Q: The target is 50S ribosomal protein L30 from Gemmatimonadota.

Target sequence: MPAAGKGKLRIKQVRSGSGHPQRMRRTLEALGLKHHQDEVVHADHPALRGMLQQVRHLVEVTPATGSEGEDKKPRGKKADAKS

Starting nanobody, numbered sequentially: QVQLVESGGGLVQAGGSLRLSCAASGRTDSINIMGWYRQAPGKQRELVAAIATNGLTLYGDFVKGRFTISRGNAKNTVYLQMNSLSVEDTAVYYCAATPVVNLRGRGRRRSADYYWGQGTQVTVSS

Here is the predicted structure of the unmutated complex.
């Protein structure tokens, strides 16, 4: 139970990992980011934040809604504006 | 869901060693990061170590090379080898696991939650 991280973080890779140290590239892979423009959603927790520090200049981090990145019962696009 | 079962905690003398184990079961194919956190009475929970499926590791600053996280041959098992223990390491240690949700992938867009074990007590006596 990390402190109640207020939700989730949206992480977008805004720079390529090419030409950067192996640790930075492996950190991007661990976050689920493979290519420029990839986006992932993670719960906000200390291990995530430690990884983000390793690649802070390669990614953009913004708050995510509680449901962002969730794929509940795909039935077209109804009710996607909620929560 | 994912279930996490910790083992290996206990009582140990200062300077001693313990090895914690965490086994994940259930829908483990989406788990990308596993790790250990700890919480001592009166303190906030803090990261001890994390390991990703690609082998990347991250440690809390207080570890100072004393602990090592690793993955077992049974892919959904992680270990924390704790050496040179001191009384300040006394805490409940929790295993945690998080899936990764890539927004580009179809059918794999799921909420990025993380899962916790019940905790295992580590007590270091001086």
């Amino acid at each position: 139970m990390p402190a109640a991280g207020k939700g989730k973080l949206r992480i977008k890779q805004v720079r390529s990992g090419s030409g950067h140290p192996q640790r930075m590239r492996r950190t991007l892979e661990a976050l689920g980011l493979k290519h420029h423009q990839d986006e992932v959603v993670h719960a906000d927790h200390p291990a995530l934040r430690g990884m983000l520090q390793q690649v802070r200049h390669l990614v953009e981090v913004t708050p995510a809604t509680g449901s962002e990145g969730e794929d509940k019962k795909p039935r077209g696009k109804k009710a996607d504006a909620k929560s | 869901q994912v279930q996490l079962v910790e083992s290996g905690g206990g009582l140990v003398q200062a300077g001693g060693s313990l090895r914690l184990s965490c086994a994940a079961s259930g829908r483990t194919d989406s788990i990308n990061i596993m790790g250990w956190y700890r919480q001592a009475p009166g303190k906030q929970r803090e990261l001890v170590a994390a390991i990703a499926t690609n082998g990347l590791t991250l440690y809390g600053d207080f570890v100072k090379g004393r602990f090592t996280i690793s993955r077992g041959n049974a892919k959904n098992t992680v270990y924390l080898q704790m050496n040179s223990l001191s009384v300040e390491d006394t805490a409940v240690y929790y295993c945690a696991a998080t899936p990764v949700v890539n927004l580009r992938g179809r059918g794999r867009r799921r909420s990025a939650d993380y899962y916790w074990g019940q905790g295992t007590q580590v007590t270091v006596s001086s």

A: Every structure here, and every verdict on binding, is computed rather than measured.

Q: The first change is V to L at position 100, in the binder's CDR3 loop, where valine rests against target H42. Would this variant outcompete the starting design?

A: Plausibly not; they are predicted to be evenly matched. Leucine keeps H42 and reaches target G32, but binder L103 loses its backbone hydrogen bond with target E39. Gains and losses may cancel.

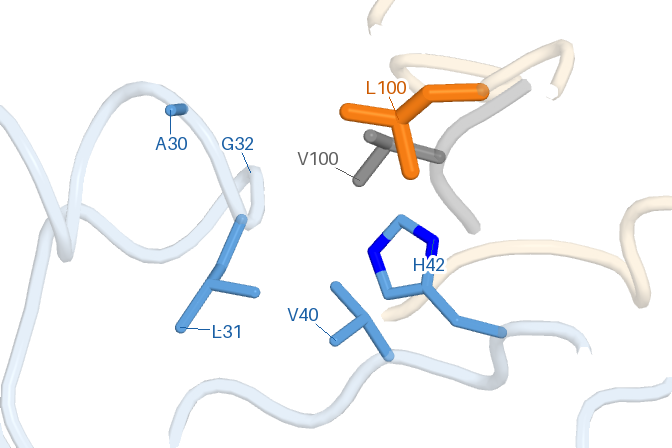
V to L at position 100, with the old side chain gray, the new one orange, and target A30, L31, G32, V40 and H42 blue. Each close-up shows one of several predicted models, with close polar atoms joined by dashes; the description keeps to bonds found in a majority of the models.

Q: Take V to I at position 100, again replacing the valine against target H42. Is the effect on affinity positive, negative or null?

A: Null, as predicted here. Isoleucine adds target G32 and V40, while binder Y37 loses a hydrogen bond to the backbone of target A47. The extra reach seems to buy little.

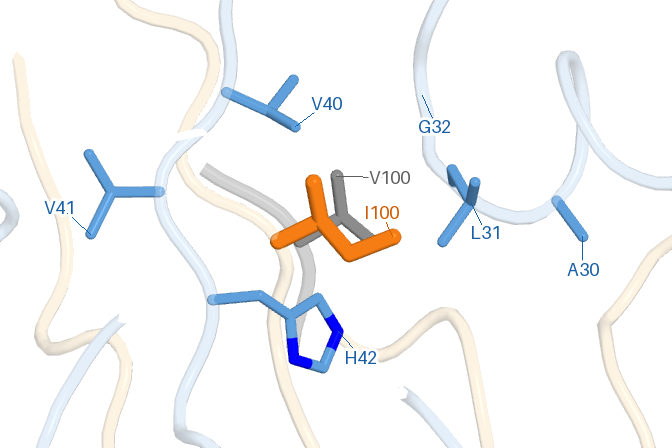
V to I at position 100, with target A30, L31, G32, V40, V41 and H42.

Q: V to W at position 100 puts a large ring where valine meets target H42. What's the effect on binding?

A: Neutral, by prediction. Tryptophan still leans only on H42. The position appears to tolerate larger hydrophobic residues without rewarding them, so valine stays.

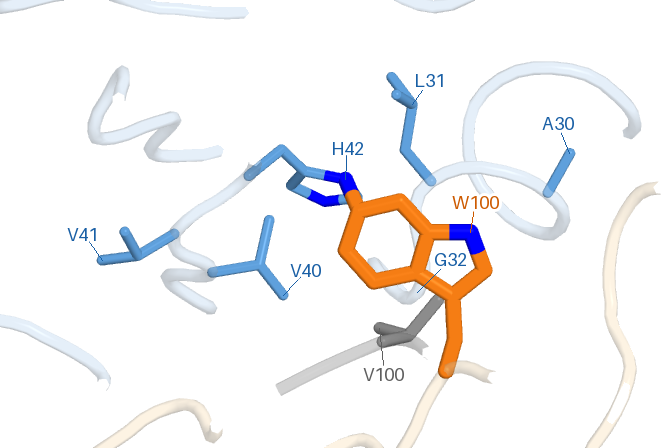
V to W at position 100, with target A30, L31, G32, V40, V41 and H42.

Q: S to Y at position 111, in CDR3, replaces a serine hydrogen-bonded to target K8. Would this variant beat the starting design?

A: Probably not; the predictions put them level. Tyrosine finds no stable partner, which suggests that the serine's bond is dispensable.

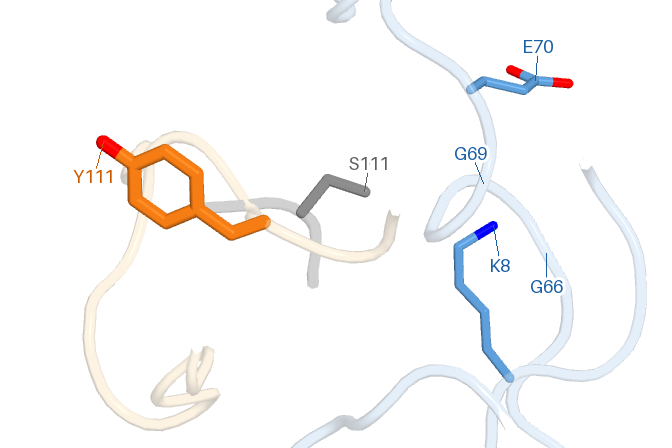
S to Y at position 111, with target K8, G66, G69 and E70.

Q: P to T at position 99 replaces a CDR3 proline that only grazes target H42. Is the effect positive, negative or null?

A: Positive, with a large predicted gain, making this the best design so far. Threonine merely brushes target V41, though the backbone of binder A112 gains a hydrogen bond to target K8, and CDR2 loses touch with target R23. Direct contacts don't explain the gain; removing proline's backbone constraint may let the loop settle better.

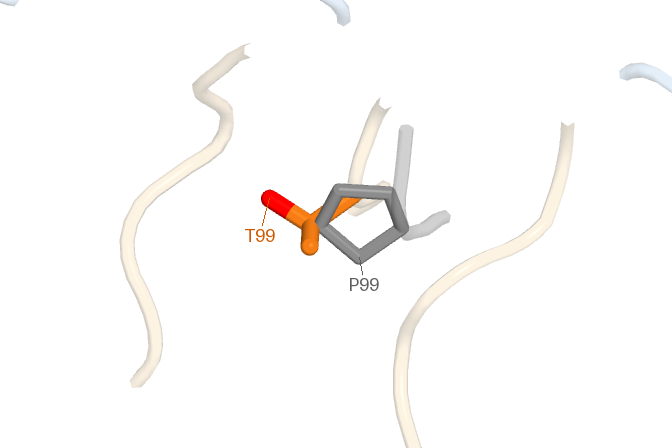
P to T at position 99, with no target residue near enough to draw.

Q: With T99 carried forward, CDR3's N102 lies against target V40. What does N to Q at position 102 do for binding?

A: The predicted effect is negative. Glutamine trades the V40 contact for a hydrogen bond to the backbone of target G32. The shorter asparagine may simply fit better, and it stays.

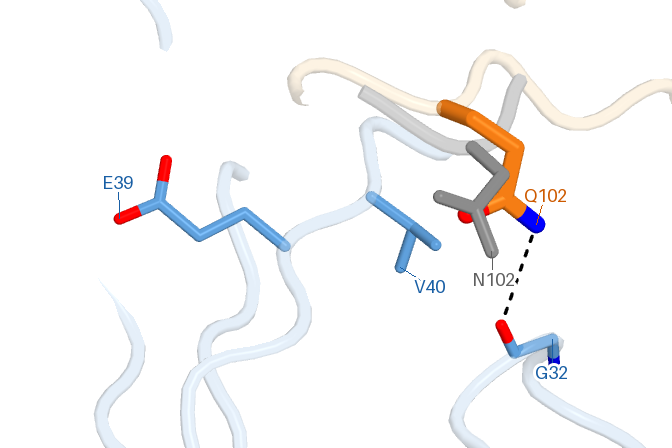
N to Q at position 102, with target G32, E39 and V40.

Q: G to D at position 55 replaces a CDR2 glycine that hardly meets target R26. Would this variant outcompete the best design so far?

A: Plausibly not; they are modelled as about equal. Aspartate also only skims R26, so the opposite charges apparently never form a useful pair.

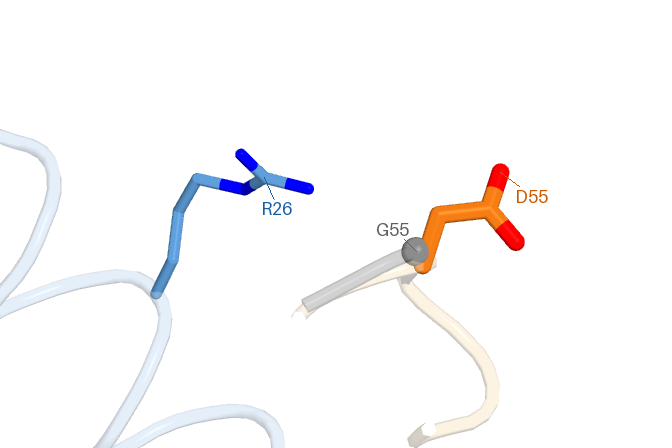
G to D at position 55, with target R26 and the old binder laid onto the new pose.

Q: T to S at position 98 trims a CDR3 threonine that sits against target H45. Is the effect on affinity positive, negative or null?

A: Positive in the predictions, and this becomes the best design so far. Serine keeps the contact and adds a hydrogen bond to H45. Losing the methyl group may free the hydroxyl to face the histidine.

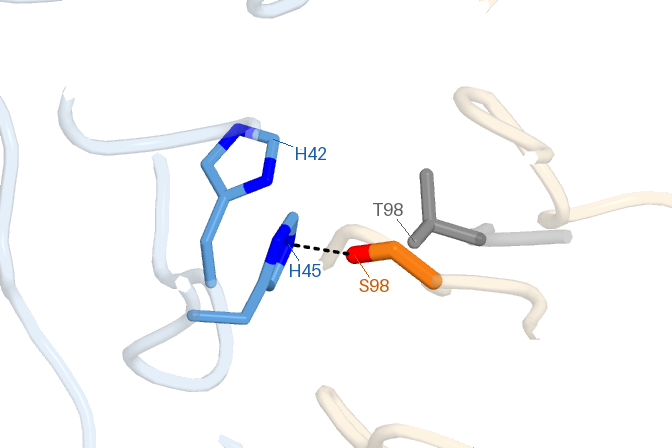
T to S at position 98, with target H42 and H45.

Q: S to Y at position 98 replaces that serine bonded to target H45. What's the effect?

A: Negative, with a large predicted loss. Tyrosine touches H45 without the hydrogen bond, and binder Y114 no longer rests against that histidine. The ring probably crowds the site, so serine stays.

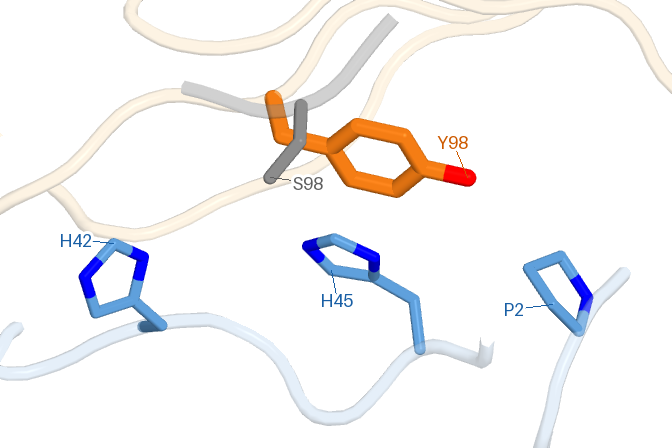
S to Y at position 98, with target P2, H42 and H45.

Q: CDR3's A112 nestles against target V41, H42 and G69, and its backbone hydrogen-bonds to target K8 and G69. Would A to D at position 112 outcompete the best design so far?

A: No, it is expected to lose by a wide margin. Aspartate only grazes K8, the binder shifts on the target, and binder S98 loses its bond to target H45. A charged group is probably costly to bury in so snug a spot.

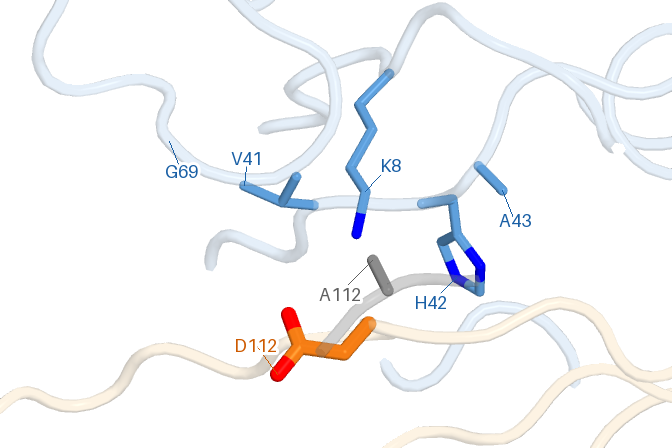
A to D at position 112, with target K8, V41, H42, A43 and G69.

Q: CDR2's N54 hydrogen-bonds with target R26 and E29 and lies against target E29 and A30, along a helix. Is N to W at position 54 positive, negative or null?

A: Strongly negative, by prediction. Tryptophan keeps only a contact with E29, without the hydrogen bonds. Its bulk seemingly cannot replace the small amide's polar network.

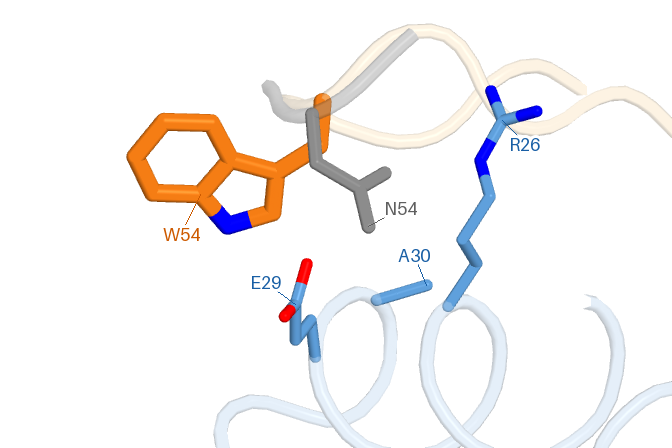
N to W at position 54, with target R26, E29 and A30.

Q: N to D at position 54 keeps the shape of that asparagine bonded to target R26 and E29. The effect?

A: Negative, though the predicted loss is smaller than with tryptophan. Aspartate retains its own backbone bond to R26 and touches target A30, but the bonds to E29 and the R26 backbone disappear. Its side chain cannot donate hydrogen bonds, and its charge likely repels E29.

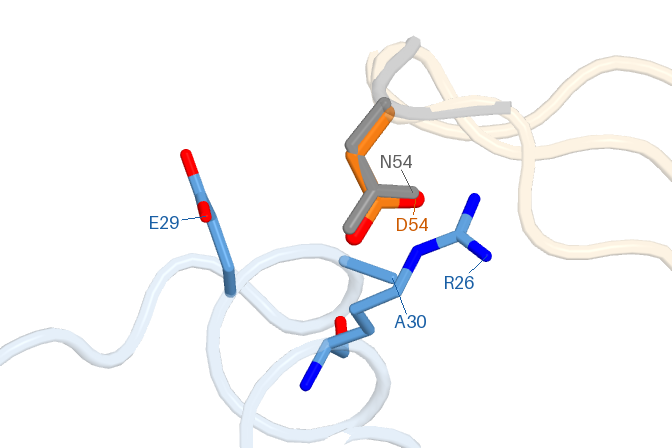
N to D at position 54, with target R26, E29 and A30.

Q: R to G at position 104 removes a CDR3 arginine in faint contact with target D38. Would this variant beat the best design so far?

A: Plausibly not; the computed result is a tie. Glycine just brushes target E39 and other contacts hold, suggesting that the arginine contributes little.

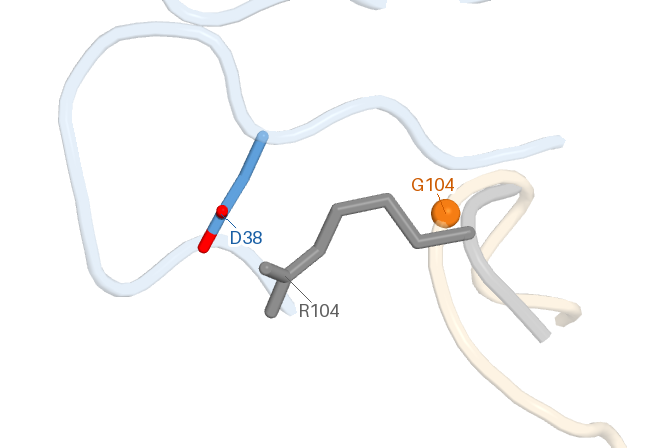
R to G at position 104, with target D38.

Q: A to Y at position 112 replaces the alanine tucked against target V41, H42 and G69. Is the effect positive, negative or null?

A: Negative, and the predicted drop is large. Tyrosine still meets V41 and H42, but the backbone bonds to target K8 and G69 vanish, and binder S98 lets go of target H45. Together with the aspartate result, this suggests there is room only for a small residue.

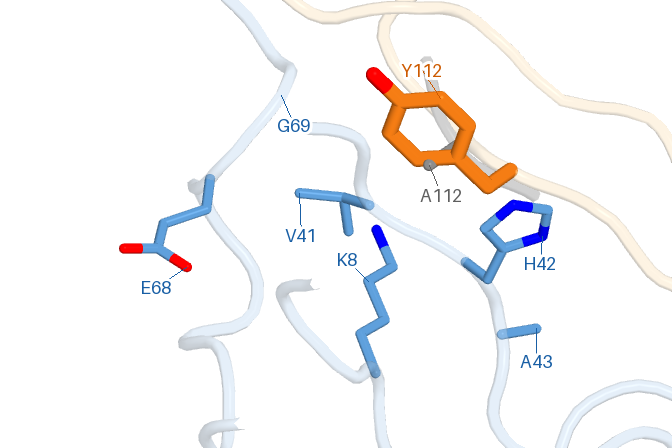
A to Y at position 112, with target K8, V41, H42, A43, E68 and G69.

Q: G to Y at position 55 adds a ring where glycine skims target R26. What's the effect on binding?

A: Neutral, as modelled. Like aspartate, tyrosine scarcely engages R26, so this position probably lies at the edge of the interface.

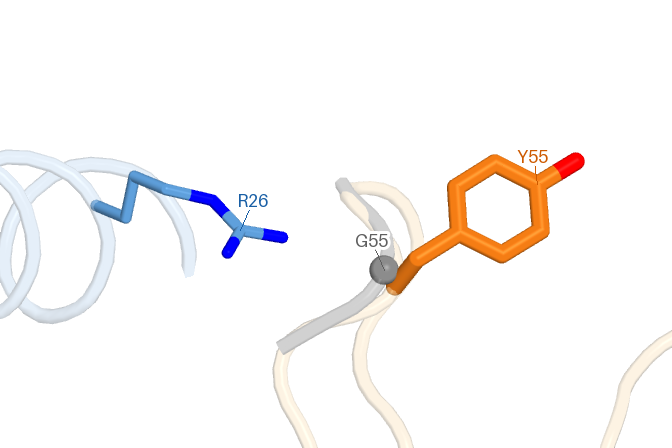
G to Y at position 55, with target R26.

Q: R to K at position 27, in CDR1, replaces an arginine that just reaches target D71. Would this variant outcompete the best design so far?

A: Probably not; their predicted binding is about the same. Lysine forms a salt bridge with D71, while binder L47 loses contact with target P46. A bridge to a presumably mobile, exposed loop may be worth little.

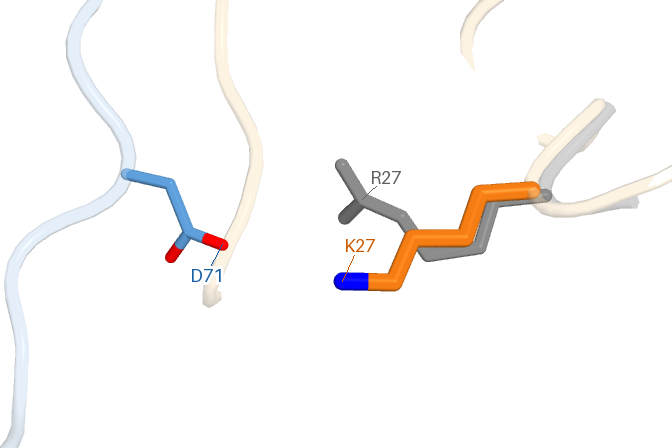
R to K at position 27, with target D71.

Q: A to N at position 52 replaces a CDR2 alanine resting on target A30. Is the effect on affinity positive, negative or null?

A: Negative, with a large computed loss. Asparagine touches A30 and target M51, but binder N54 loses its hold on target E29. A larger, polar group on this nonpolar patch may disturb the neighbouring bonds.

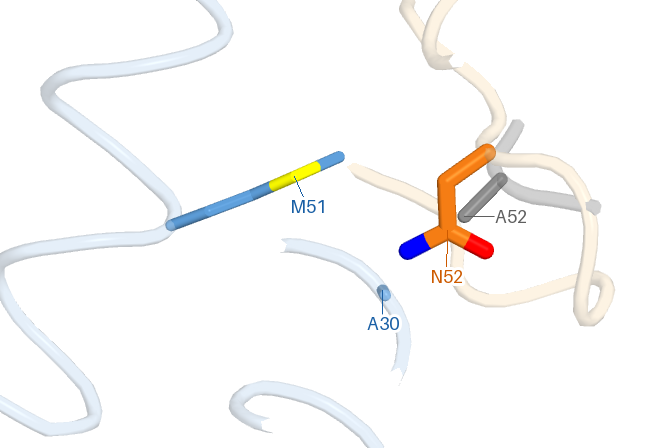
A to N at position 52, with target A30 and M51.

Q: And A to F at position 52, replacing the same alanine on target A30? The effect?

A: Negative in the predictions, though less so than asparagine. Phenylalanine meets target A30 and M51, while binder I33 loses M51. Its nonpolar ring may suit the patch better than an amide, but both replacements appear to crowd their neighbours.

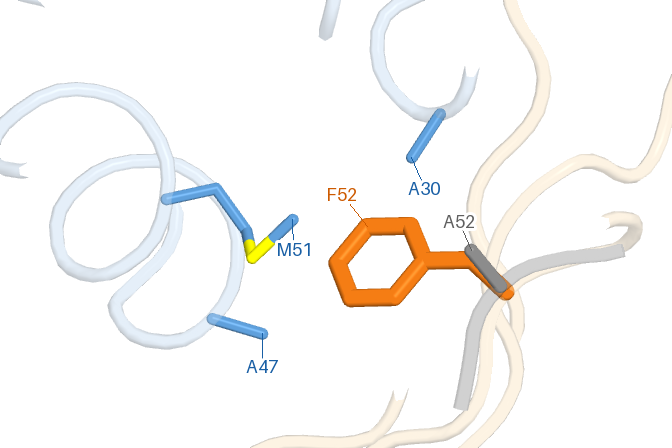
A to F at position 52, with target A30, A47 and M51.

Q: Y to K at position 114 replaces a CDR3 tyrosine that leans on target H45 and hydrogen-bonds to it. Would this variant beat the best design so far?

A: Plausibly not; they are predicted to be evenly matched. Lysine instead lies against target A43 and bonds to the backbone of target D44, which may make up for leaving H45.

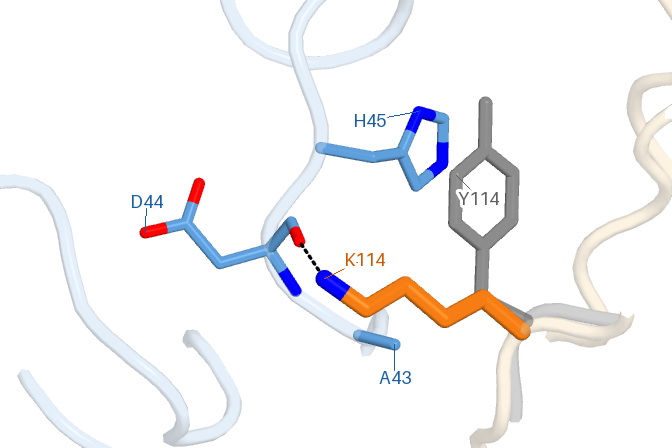
Y to K at position 114, with target A43, D44 and H45.

Q: Which design is best overall?

A: The one combining P to T at position 99 with T to S at position 98. It is predicted to bind far better than the start, with moderate confidence in the modelled interface.

Its sequence: QVQLVESGGGLVQAGGSLRLSCAASGRTDSINIMGWYRQAPGKQRELVAAIATNGLTLYGDFVKGRFTISRGNAKNTVYLQMNSLSVEDTAVYYCAASTVVNLRGRGRRRSADYYWGQGTQVTVSS

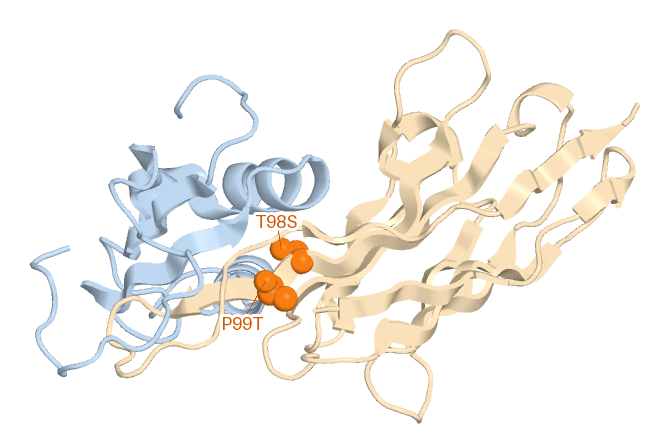
The whole final complex, with the target pale blue, the binder pale orange and the side chains that differ from the start as orange spheres.

Q: What does this target want from a binder?

A: The predictions favor small, closely fitted side chains at the sensitive positions. In CDR3, that means serine at 98 to bond with target H45, threonine over proline at 99, asparagine over glutamine at 102, and alanine at 112 against target V41 and H42. In CDR2, they favor alanine at 52 on target A30, and asparagine at 54 to donate hydrogen bonds to target E29 and the R26 backbone.

The modelled interface also pairs the backbones of binder V101 and L103 with the target strand at V41 and E39, joins binder D113 to target K8 in a salt bridge, and sets binder I33, L47, L56 and L58 against the target's helices. No variant tests those positions.

The predictions argue against bulky rings at binder positions 52, 54, 98 and 112, an amide at 52, and negative charge at 54 or 112. Binder positions 27, 55, 100, 104, 111 and 114 accept the changes tried without improving, so an added contact alone is no reason to expect tighter binding.